# Exploring a minibinder for a Prosthecochloris HU family protein

The target is an HU family DNA-binding protein from Prosthecochloris, and the sequence used may be just one domain of it. The binding site spans helices and loops, mixing hydrophobic side chains with basic and acidic ones.

Target sequence: MKNDPCIQGLKEKLERDGLSVEPLLRAVCRCMAEELLERGSVCLRGLGCFEVAEYPPVPAGGQLLPPARRLRFHTRPVNDDKLSILVSCRAGVSPAQARNFMKVLGGCLEKAVRSSRELRIRGIGAFCEQEGRYIFVPDDSFEELLNAATLHLTAIDIEGR

Starting minibinder, 63 residues in three helices: MSEEEEEFEELKKQAKILLENAEEGDKNAEAKFQATLAEIAGEFGKEKLEKVIEELREELKRR

The predicted pose of the binder on its target:
Amino acid sequence: MKNDPCIQGLKEKLERDGLSVEPLLRAVCRCMAEELLERGSVCLRGLGCFEVAEYPPVPAGGQLLPPARRLRFHTRPVNDDKLSILVSCRAGVSPAQARNFMKVLGGCLEKAVRSSRELRIRGIGAFCEQEGRYIFVPDDSFEELLNAATLHLTAIDIEGR
Amino acid sequence: MSEEEEEFEELKKQAKILLENAEEGDKNAEAKFQATLAEIAGEFGKEKLEKVIEELREELKRR
């Protein structure tokens, strides 16, 4: 969010280097969405991975439930720079600038998680406290997009079927 | 008029272009189309996303 203390810390650290934080944050969210929709996973160095999990059709009450795709997050070590490279390309900044931005961002996100503050990844979901636990909650709209792409919004599938 | 309305219209325009490219078989365009819709939902809310989807469906029916 624009007035989040994490965002202010990013601005303080990065605007001295001439980096505009808001376009970079938008690029991060957009690159994450594209990776999740295209490849089913994306990872943030220093924090963890978001993955699309697919649940197969399941019989229920004499009917077969359709397959479902869900977005999940789990903590694990991340050793690649793939997302920073994608952000560099999208935002038009050098790879070194994108890596530095992603490193500082990762620290801010980790601090927000440790403090149980709400943290929204626009268009994708949010980390928030529910029932005394701090969890990642995907946006309903994003999960609907995960499931709709195979069935109804692809013009080729609509016309060819 | 407003910056918010201009941004929304630009994303909607991008979504239309990406949908056309996906219809031509570009699988990268399909994922980008969906990501554009996710961005609309994130920046402007689910109601605006639903309006865009309805507009796109009406255009497909007219083809």
């Amino acid at each position: 969010m624009k007035n989040d203390p994490c965002i202010q810390g990013l601005k303080e650290k990065l605007e001295r280097d001439g980096l505009s934080v808001e376009p970079l944050l938008r690029a991060v969210c957009r690159c994450m969405a594209e990776e999740l929709l295209e490849r089913g996973s994306v990872c943030l160095r220093g924090l963890g991975c978001f993955e699309v999990a697919e649940y197969p059709p399941v019989p229920a009450g004499g009917q077969l439930l359709p397959p479902a795709r869900r977005l999940r997050f789990h903590t694990r070590p991340v050793n690649d720079d793939k997302l920073s490279i994608l952000v560099s390309c999208r935002a038009g900044v050098s790879p070194a600038q994108a890596r530095n931005f992603m490193k500082v961002l990762g620290g801010c996100l980790e601090k927000a998680v440790r403090s149980s503050r709400e943290l929204r990844i626009r268009g994708i979901g949010a980390f928030c406290e529910q029932e005394g636990r701090y969890i990642f909650v995907p946006d309903d709209s994003f999960e609907e997009l995960l499931n709709a792409a195979t069935l109804h919004l692809t013009a080729i599938d609509i016309e060819g079927r | 008029m407003s910056e918010e309305e201009e941004e929304f219209e630009e994303l909607k325009k991008q979504a239309k272009i990406l949908l056309e490219n996906a219809e031509e078989g570009d699988k990268n365009a399909e994922a980008k189309f969906q990501a554009t819709l996710a961005e609309i939902a994130g920046e402007f809310g689910k109601e605006k996303l639903e309006k865009v989807i309805e507009e796109l469906r009406e255009e497909l029916k007219r083809r």

All structures and outcomes here come from computational prediction, and none has been checked by experiment. Each trial makes one or more substitutions in the template, the best binder so far, and is compared with it.

## Ala38Leu

Binder Ala38, in helix 2, rests against target Phe142. What happens with a larger hydrophobic side chain?

Prediction: The variant scores far below the template. Leucine also reaches target Leu145, but the binder shifts and loses contacts with target Ala33 and Leu37, suggesting there is little spare room.

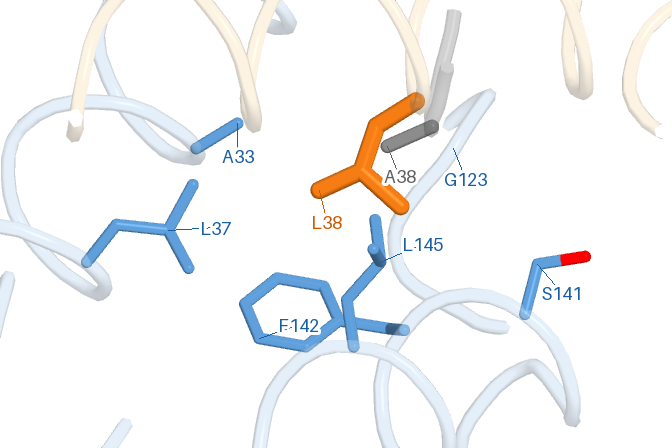
Ala38Leu near target Phe142 and Leu145, with the old side chain gray, the new one orange and target residues blue. The close-ups each come from a single predicted structure, whose polar contacts are dashed; the text counts only contacts that most of the models share.

## Lys32Met

In helix 2, Lys32 has a backbone hydrogen bond with target Arg30. Can methionine stand in?

Prediction: This is a much poorer predicted binder. Methionine only brushes target Arg30 and Glu34, and the binder moves. Losing a positive charge near acidic Glu34 may contribute.

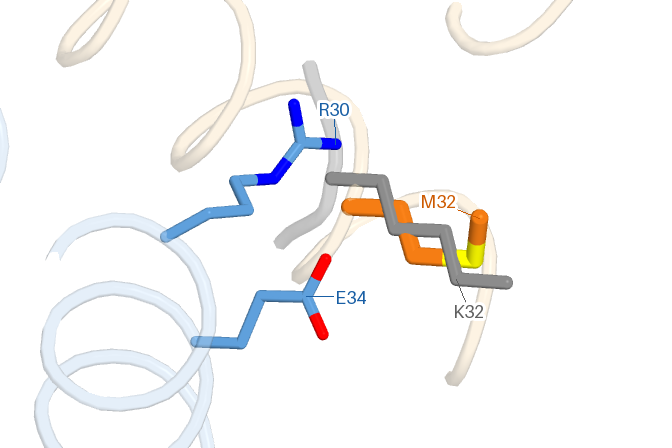
Lys32Met beside target Arg30 and Glu34.

## Glu23Asp

Glu23, in helix 1, grazes target Ile156. Does shortening this acid matter?

Prediction: The score hardly moves, and the template stays. Aspartate grazes target Ala155 instead, exchanging one marginal contact for another.

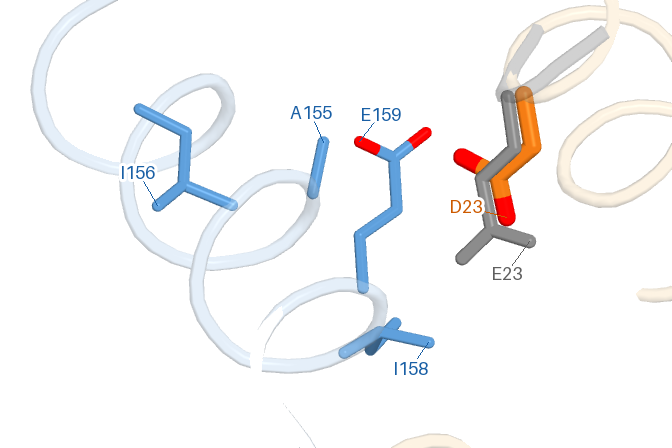
Glu23Asp near target Ala155 and Ile156.

## Glu39Tyr

Glu39, in helix 2, forms a salt bridge with target Arg30. How does an aromatic ring fare here?

Prediction: It falls far below the template, and the binder cannot be placed reliably. Bulky, neutral tyrosine probably makes a poor substitute for an acid paired with arginine.

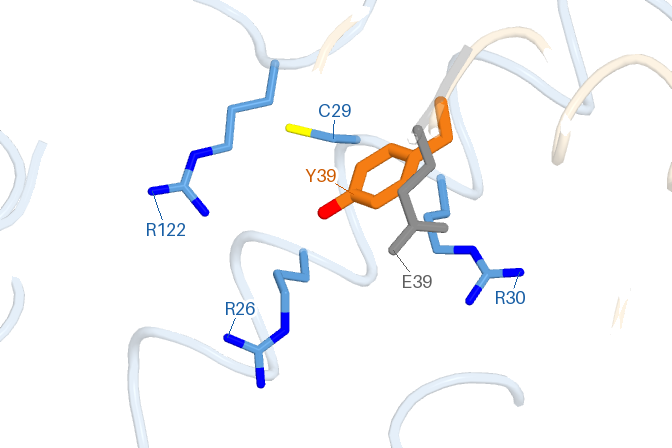
Glu39Tyr with target Arg26, Arg30 and Arg122.

## Glu7Met

Helix 1 has its own salt bridge, from Glu7 to target Arg26. What does an uncharged methionine do?

Prediction: It gives a better predicted binder, which becomes the template. Methionine makes only light contact with Arg26, so the contacts do not explain the gain.

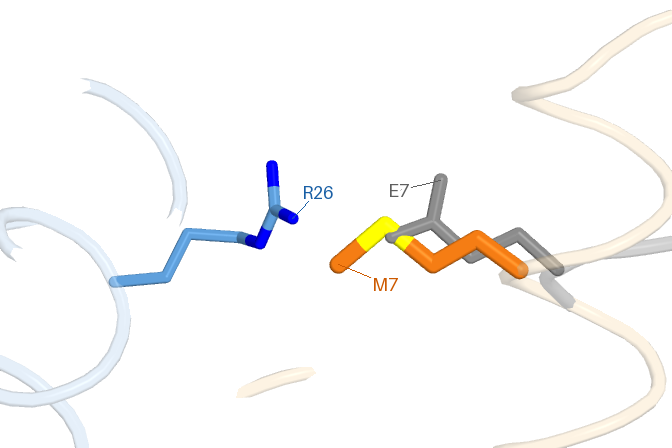
Glu7Met beside target Arg26.

## Arg57Glu

Arg57, in helix 3, skims target Leu151. What if its charge is reversed?

Prediction: The variant scores level with the template and is not kept. Glutamate finds no lasting partner, but there was apparently little to lose.

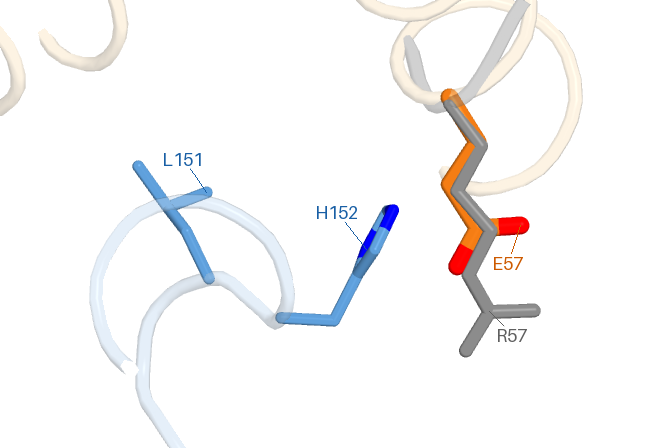
Arg57Glu near target Leu151 and His152.

## Ala31Pro + Ala35Ile + Glu39Phe + Gly42Ala

Along helix 2, Ala31 meets target Leu37 and Glu38, while Ala35 lies against target Arg30, Ala33 and Glu34. Glu39 pairs with target Arg30, and Gly42 brushes target Arg122 and Gly123. Can all four grow?

Prediction: The result is a far poorer predicted binder with an uncertain placement. Proline may distort the helix, isoleucine may crowd the interface and phenylalanine cannot form a salt bridge, but their effects are not separable.

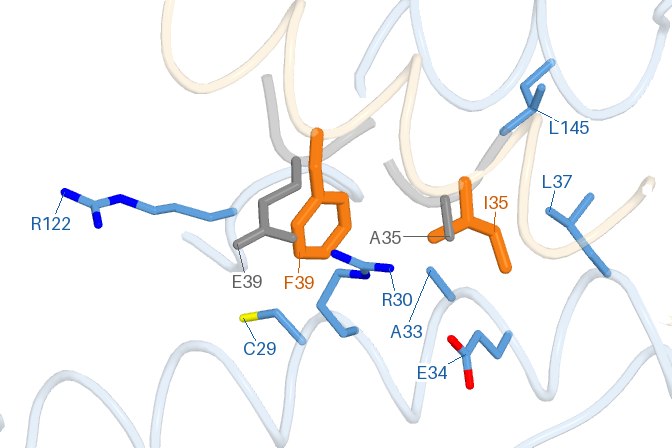
Ala35Ile and Glu39Phe with target Arg30, Ala33 and Glu34.

## Ala41Lys

Ala41, in helix 2, just reaches target Ser141. What does a long, positive side chain bring?

Prediction: This variant scores below the template. Lysine contacts Ser141 and forms a salt bridge with target Asp139, but the binder shifts and its Lys46 loses a bridge to target Glu144. The rearrangement may cost more than the new pair provides.

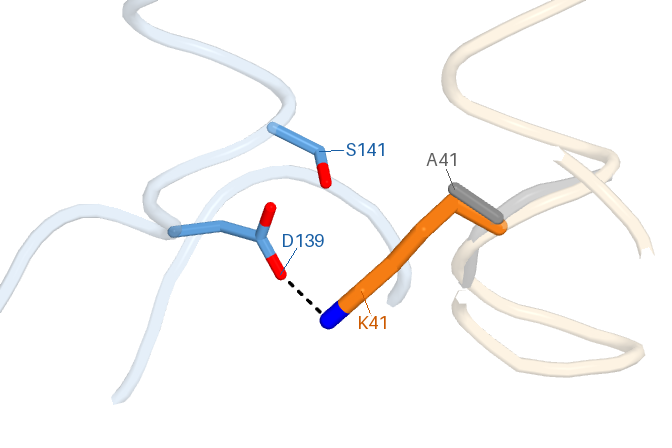
Ala41Lys beside target Asp139 and Ser141.

## Lys32Glu + Ala35Trp + Glu39Asp + Lys46Arg

Binder Lys32 now only grazes target Arg30 and Glu34, while Ala35 sits against both and target Ala33. Glu39 pairs with target Arg30, and helix 3's Lys46 with target Glu144. What follows from replacing all four?

Prediction: The design lands far below the template, with no dependable binding arrangement. Tryptophan in alanine's close quarters is a plausible cause, though the charge reversal at position 32 could also matter.

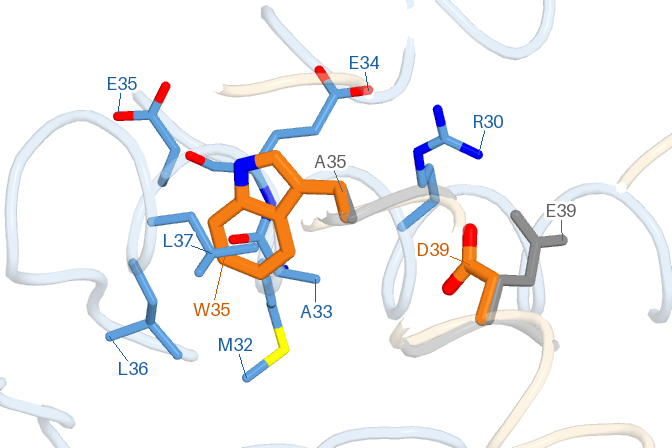
Ala35Trp and Glu39Asp, overlaid on the earlier design's pose, near target Arg30, Ala33 and Glu34.

## Gln34Lys

Gln34, in helix 2, leans on target Leu37 and hydrogen bonds to the backbone of target Leu145. How does lysine compare?

Prediction: Lysine scores above the template and is carried forward. It lies against target Leu37 and Leu145 and hydrogen bonds to the backbones of Leu145 and Ala148. Its carbon chain probably suits the leucines while its amine reaches carbonyl oxygens. Binder Glu30 and Leu60 also gain contacts with target Thr150 and Thr154, respectively.

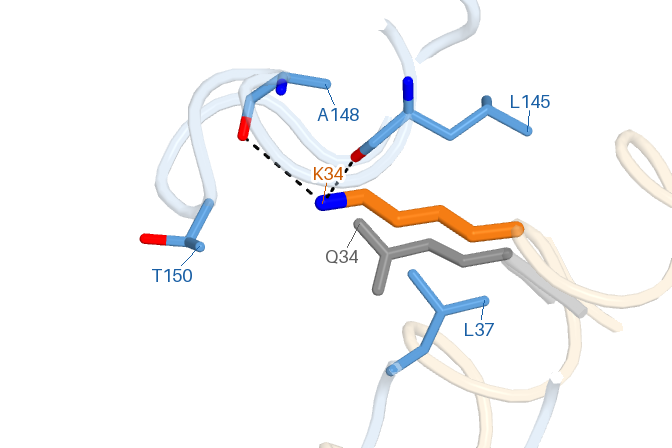
Gln34Lys among target Leu37, Leu145 and Ala148.

## Glu6Arg + Asn28Arg + Ala31Val + Ala41Lys

Helix 1's Glu6 has no regular target partner. In helix 2, Asn28 skims target Glu38, Ala31 meets target Leu37 and Glu38, and Ala41 brushes target Ser141. What do more positive charge and a valine do?

Prediction: Together they make a better predicted binder, and all four enter the template. Arg28 and Lys41 form salt bridges with target Glu38 and Asp139, respectively, Val31 contacts target Glu34 and Glu38, and Arg6 stays free. Charge matching may help, but Ala41Lys alone lowered the score earlier, and no single substitution can take credit.

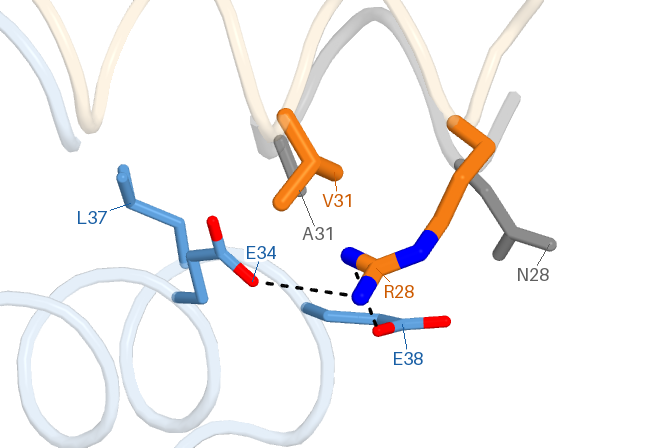
Ala31Val and Asn28Arg with target Glu34, Leu37 and Glu38.

## Thr36Ser + Glu39His + Lys41Ala + Gly42Ala

Helix 2 holds target Arg30 through Thr36's hydrogen bond and Glu39's salt bridge. Lys41 contacts target Asp139 and Ser141, and Gly42 skims target Arg122 and Gly123. How does this stretch respond to substitution?

Prediction: The score drops far below the template's. His39 hydrogen bonds to Arg30, but Ser36 and both new alanines make only faint contacts. The salt bridges at positions 39 and 41 vanish, as does Ala38's contact with target Phe142, so the damage may be cumulative.

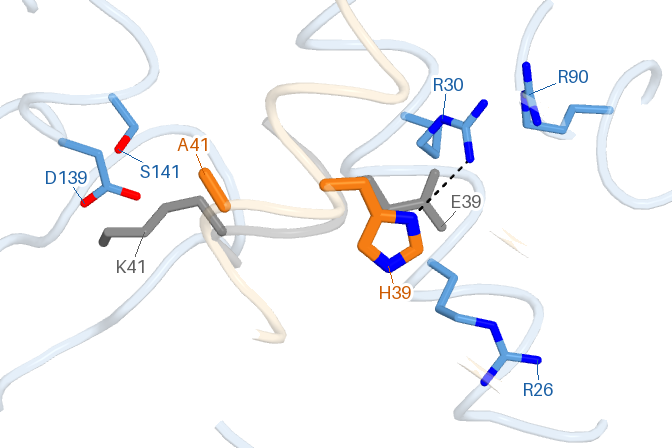
Glu39His and Lys41Ala with target Arg30, Asp139 and Ser141.

## Glu50Asn

Glu50, in helix 3, sits near another acid, target Glu159. Does removing its charge make a difference?

Prediction: The score is essentially unchanged, so the template stands. Asparagine has no persistent target contact, and any repulsion was probably mild.

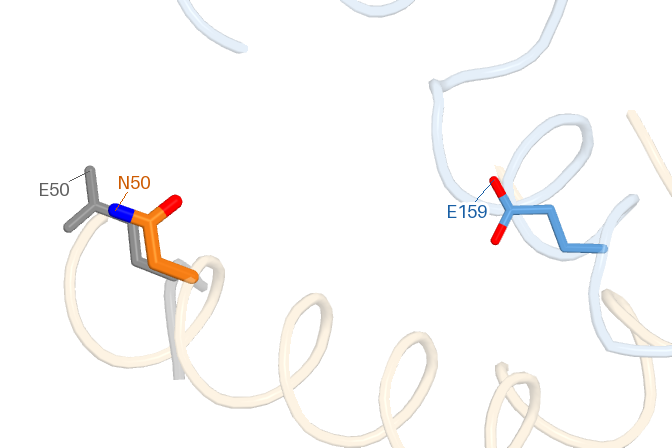
Glu50Asn near target Glu159.

## Ala35Gly

Binder Ala35 nestles against target Arg30 and Glu34. What happens without its methyl group?

Prediction: Glycine roughly ties with the template and is not adopted. It lightly touches target Arg30, Glu34 and Leu37, while binder Lys32 regains its backbone hydrogen bond with Arg30. Smallness may matter more here than the methyl itself.

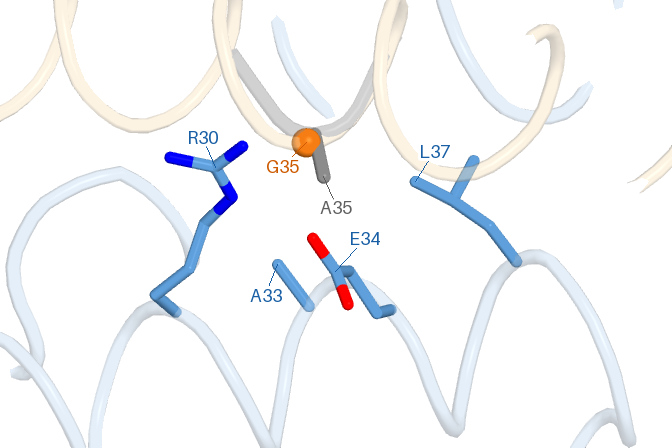
Ala35Gly with target Arg30, Glu34 and Leu37.

## Glu23Tyr + Glu30Asn + Lys34Met + Leu37Val

Binder Glu23 now lacks a stable partner. In helix 2, Glu30 grazes target Thr150, binder Leu37 meets target Leu145, and Lys34 bonds to the target backbone at Leu145 and Ala148. How does an uncharged set perform?

Prediction: It is a poorer predicted binder, although Tyr23 hydrogen bonds to target Asp157, Asn30 settles against Thr150 and Val37 still reaches Leu145. Met34 keeps lysine's hydrophobic contacts but loses its hydrogen bonds, a possible cost that this trial does not isolate.

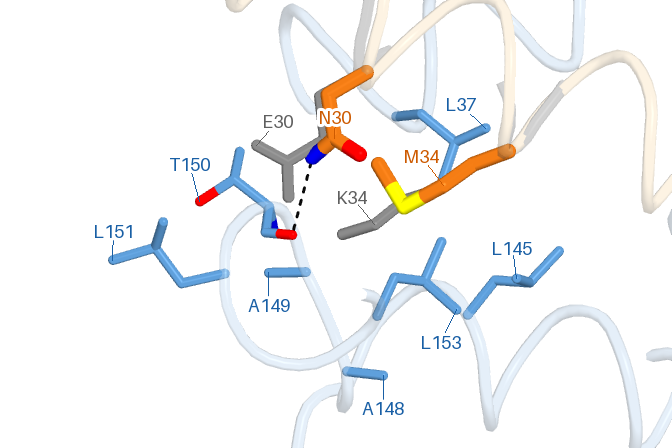
Lys34Met and Glu30Asn near target Leu145, Ala148 and Thr150.

## Ile53Val

Ile53, in helix 3, has a glancing contact with target Ile158. What does trimming one carbon do?

Prediction: The two designs score alike, and isoleucine stays. Valine loses that contact, which probably contributed little, while binder Leu19 picks up target Leu153.

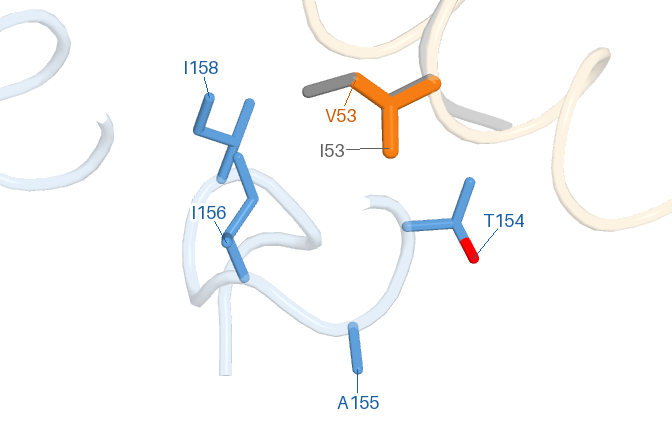
Ile53Val near target Ile156 and Ile158.

## Arg28Gln + Val31Ile + Lys34Leu + Lys41Ala

Binder Arg28 and Lys41 pair with target Glu38 and Asp139, Val31 meets target Glu34 and Glu38, and Lys34 engages target Leu37, Leu145 and Ala148. What if the three charges go and valine grows?

Prediction: The variant is on a par with the template, which is retained. Gln28 hydrogen bonds to Glu38, Ile31 and Leu34 both contact target Leu37, and Ala41 skims target Ser141. Hydrophobic packing may offset the lost salt bridges and backbone hydrogen bonds.

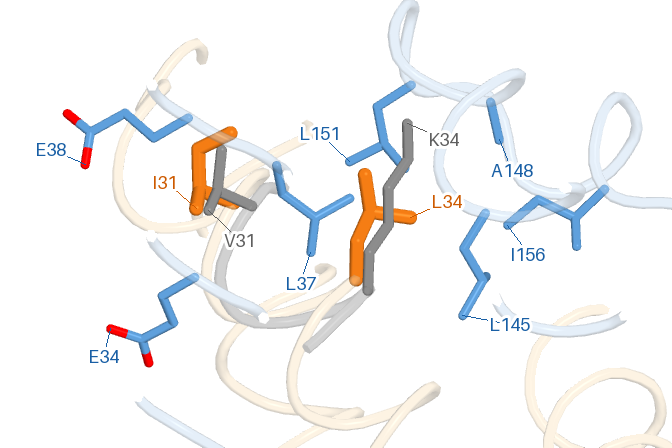
Lys34Leu and Val31Ile with target Glu34, Leu37 and Glu38.

## Leu19Tyr + Glu39Asp + Leu49Arg + Leu60Ile

Leu19 in helix 1 and Leu60 in helix 3 currently have no consistent target contacts. Glu39 pairs with target Arg30, and helix 3's Leu49 brushes target Ser141. What comes of changing them together?

Prediction: There is no appreciable change, and none is kept. Asp39 preserves the salt bridge, Arg49 adds one to target Glu144, and Tyr19 hydrogen bonds to target Thr154, which Ile60 also touches. Why the extra contacts bring no gain is unclear.

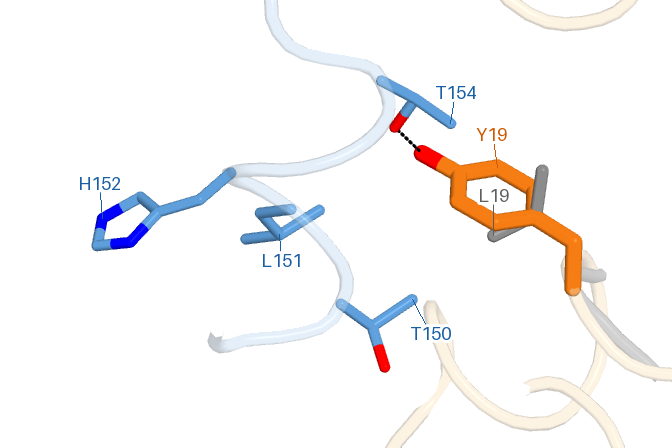
Leu19Tyr beside target Thr150 and Thr154.

## Glu23Asn + Lys46Asn + Glu54Gln + Arg57Val

In helix 3, Lys46 now pairs with target Asp140, and Arg57 hydrogen bonds to the backbone of target Ile156. Binder Glu23 and Glu54 have no settled partners. What if all four become neutral?

Prediction: The score stays about level, and the template holds. Asn23 and Val57 graze target Thr150 and Thr154, respectively, while Asn46 and Gln54 are unengaged. The lost helix 3 interactions appear dispensable in this combination.

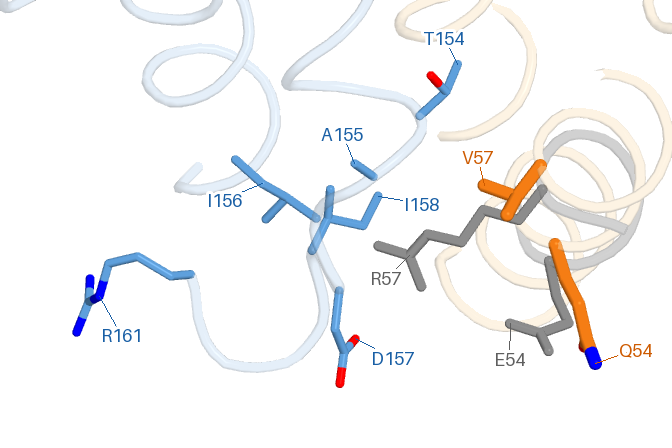
Arg57Val and Glu54Gln near target Thr154 and Ile156.

## The resulting design

The best design carries Glu6Arg + Glu7Met + Asn28Arg + Ala31Val + Gln34Lys + Ala41Lys. It is a far better predicted binder than the starting sequence, with a confidently modelled interface.

Final sequence: MSEEERMFEELKKQAKILLENAEEGDKRAEVKFKATLAEIKGEFGKEKLEKVIEELREELKRR

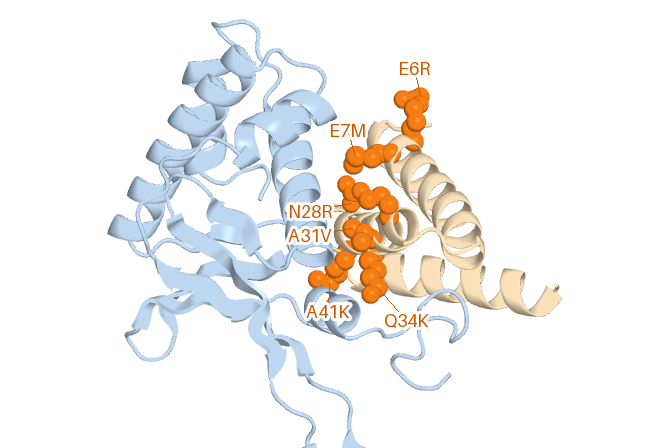
The final complex, with the target pale blue, the binder pale orange and side chains that differ from the start as orange spheres.

## What this target wants from a binder

The predictions favor an interface carried by helix 2, with small residues at its center: alanine at 38 against target Phe142, and alanine or glycine at 35. They also favor an acid at 39 facing target Arg30, which binder Thr36 contacts too. Nearby, binder Leu37 meets target Leu145, and the untested Glu43 pairs with target Arg122.

At position 34, lysine is preferred to glutamine beside the target's leucines and backbone. In helix 1, methionine is preferred to glutamate at 7, beside target Arg26. Arg28, Val31 and Lys41, facing the target's acids, are favored only as part of a group, and a neutral set at 28, 31, 34 and 41 scores similarly. Substitutions confined to helix 3 make little difference.

The predictions argue against leucine at 38, methionine at 32, aromatics at 39 and, less certainly, bulk at 35. They also caution against adding a contact that displaces the rest of the binder.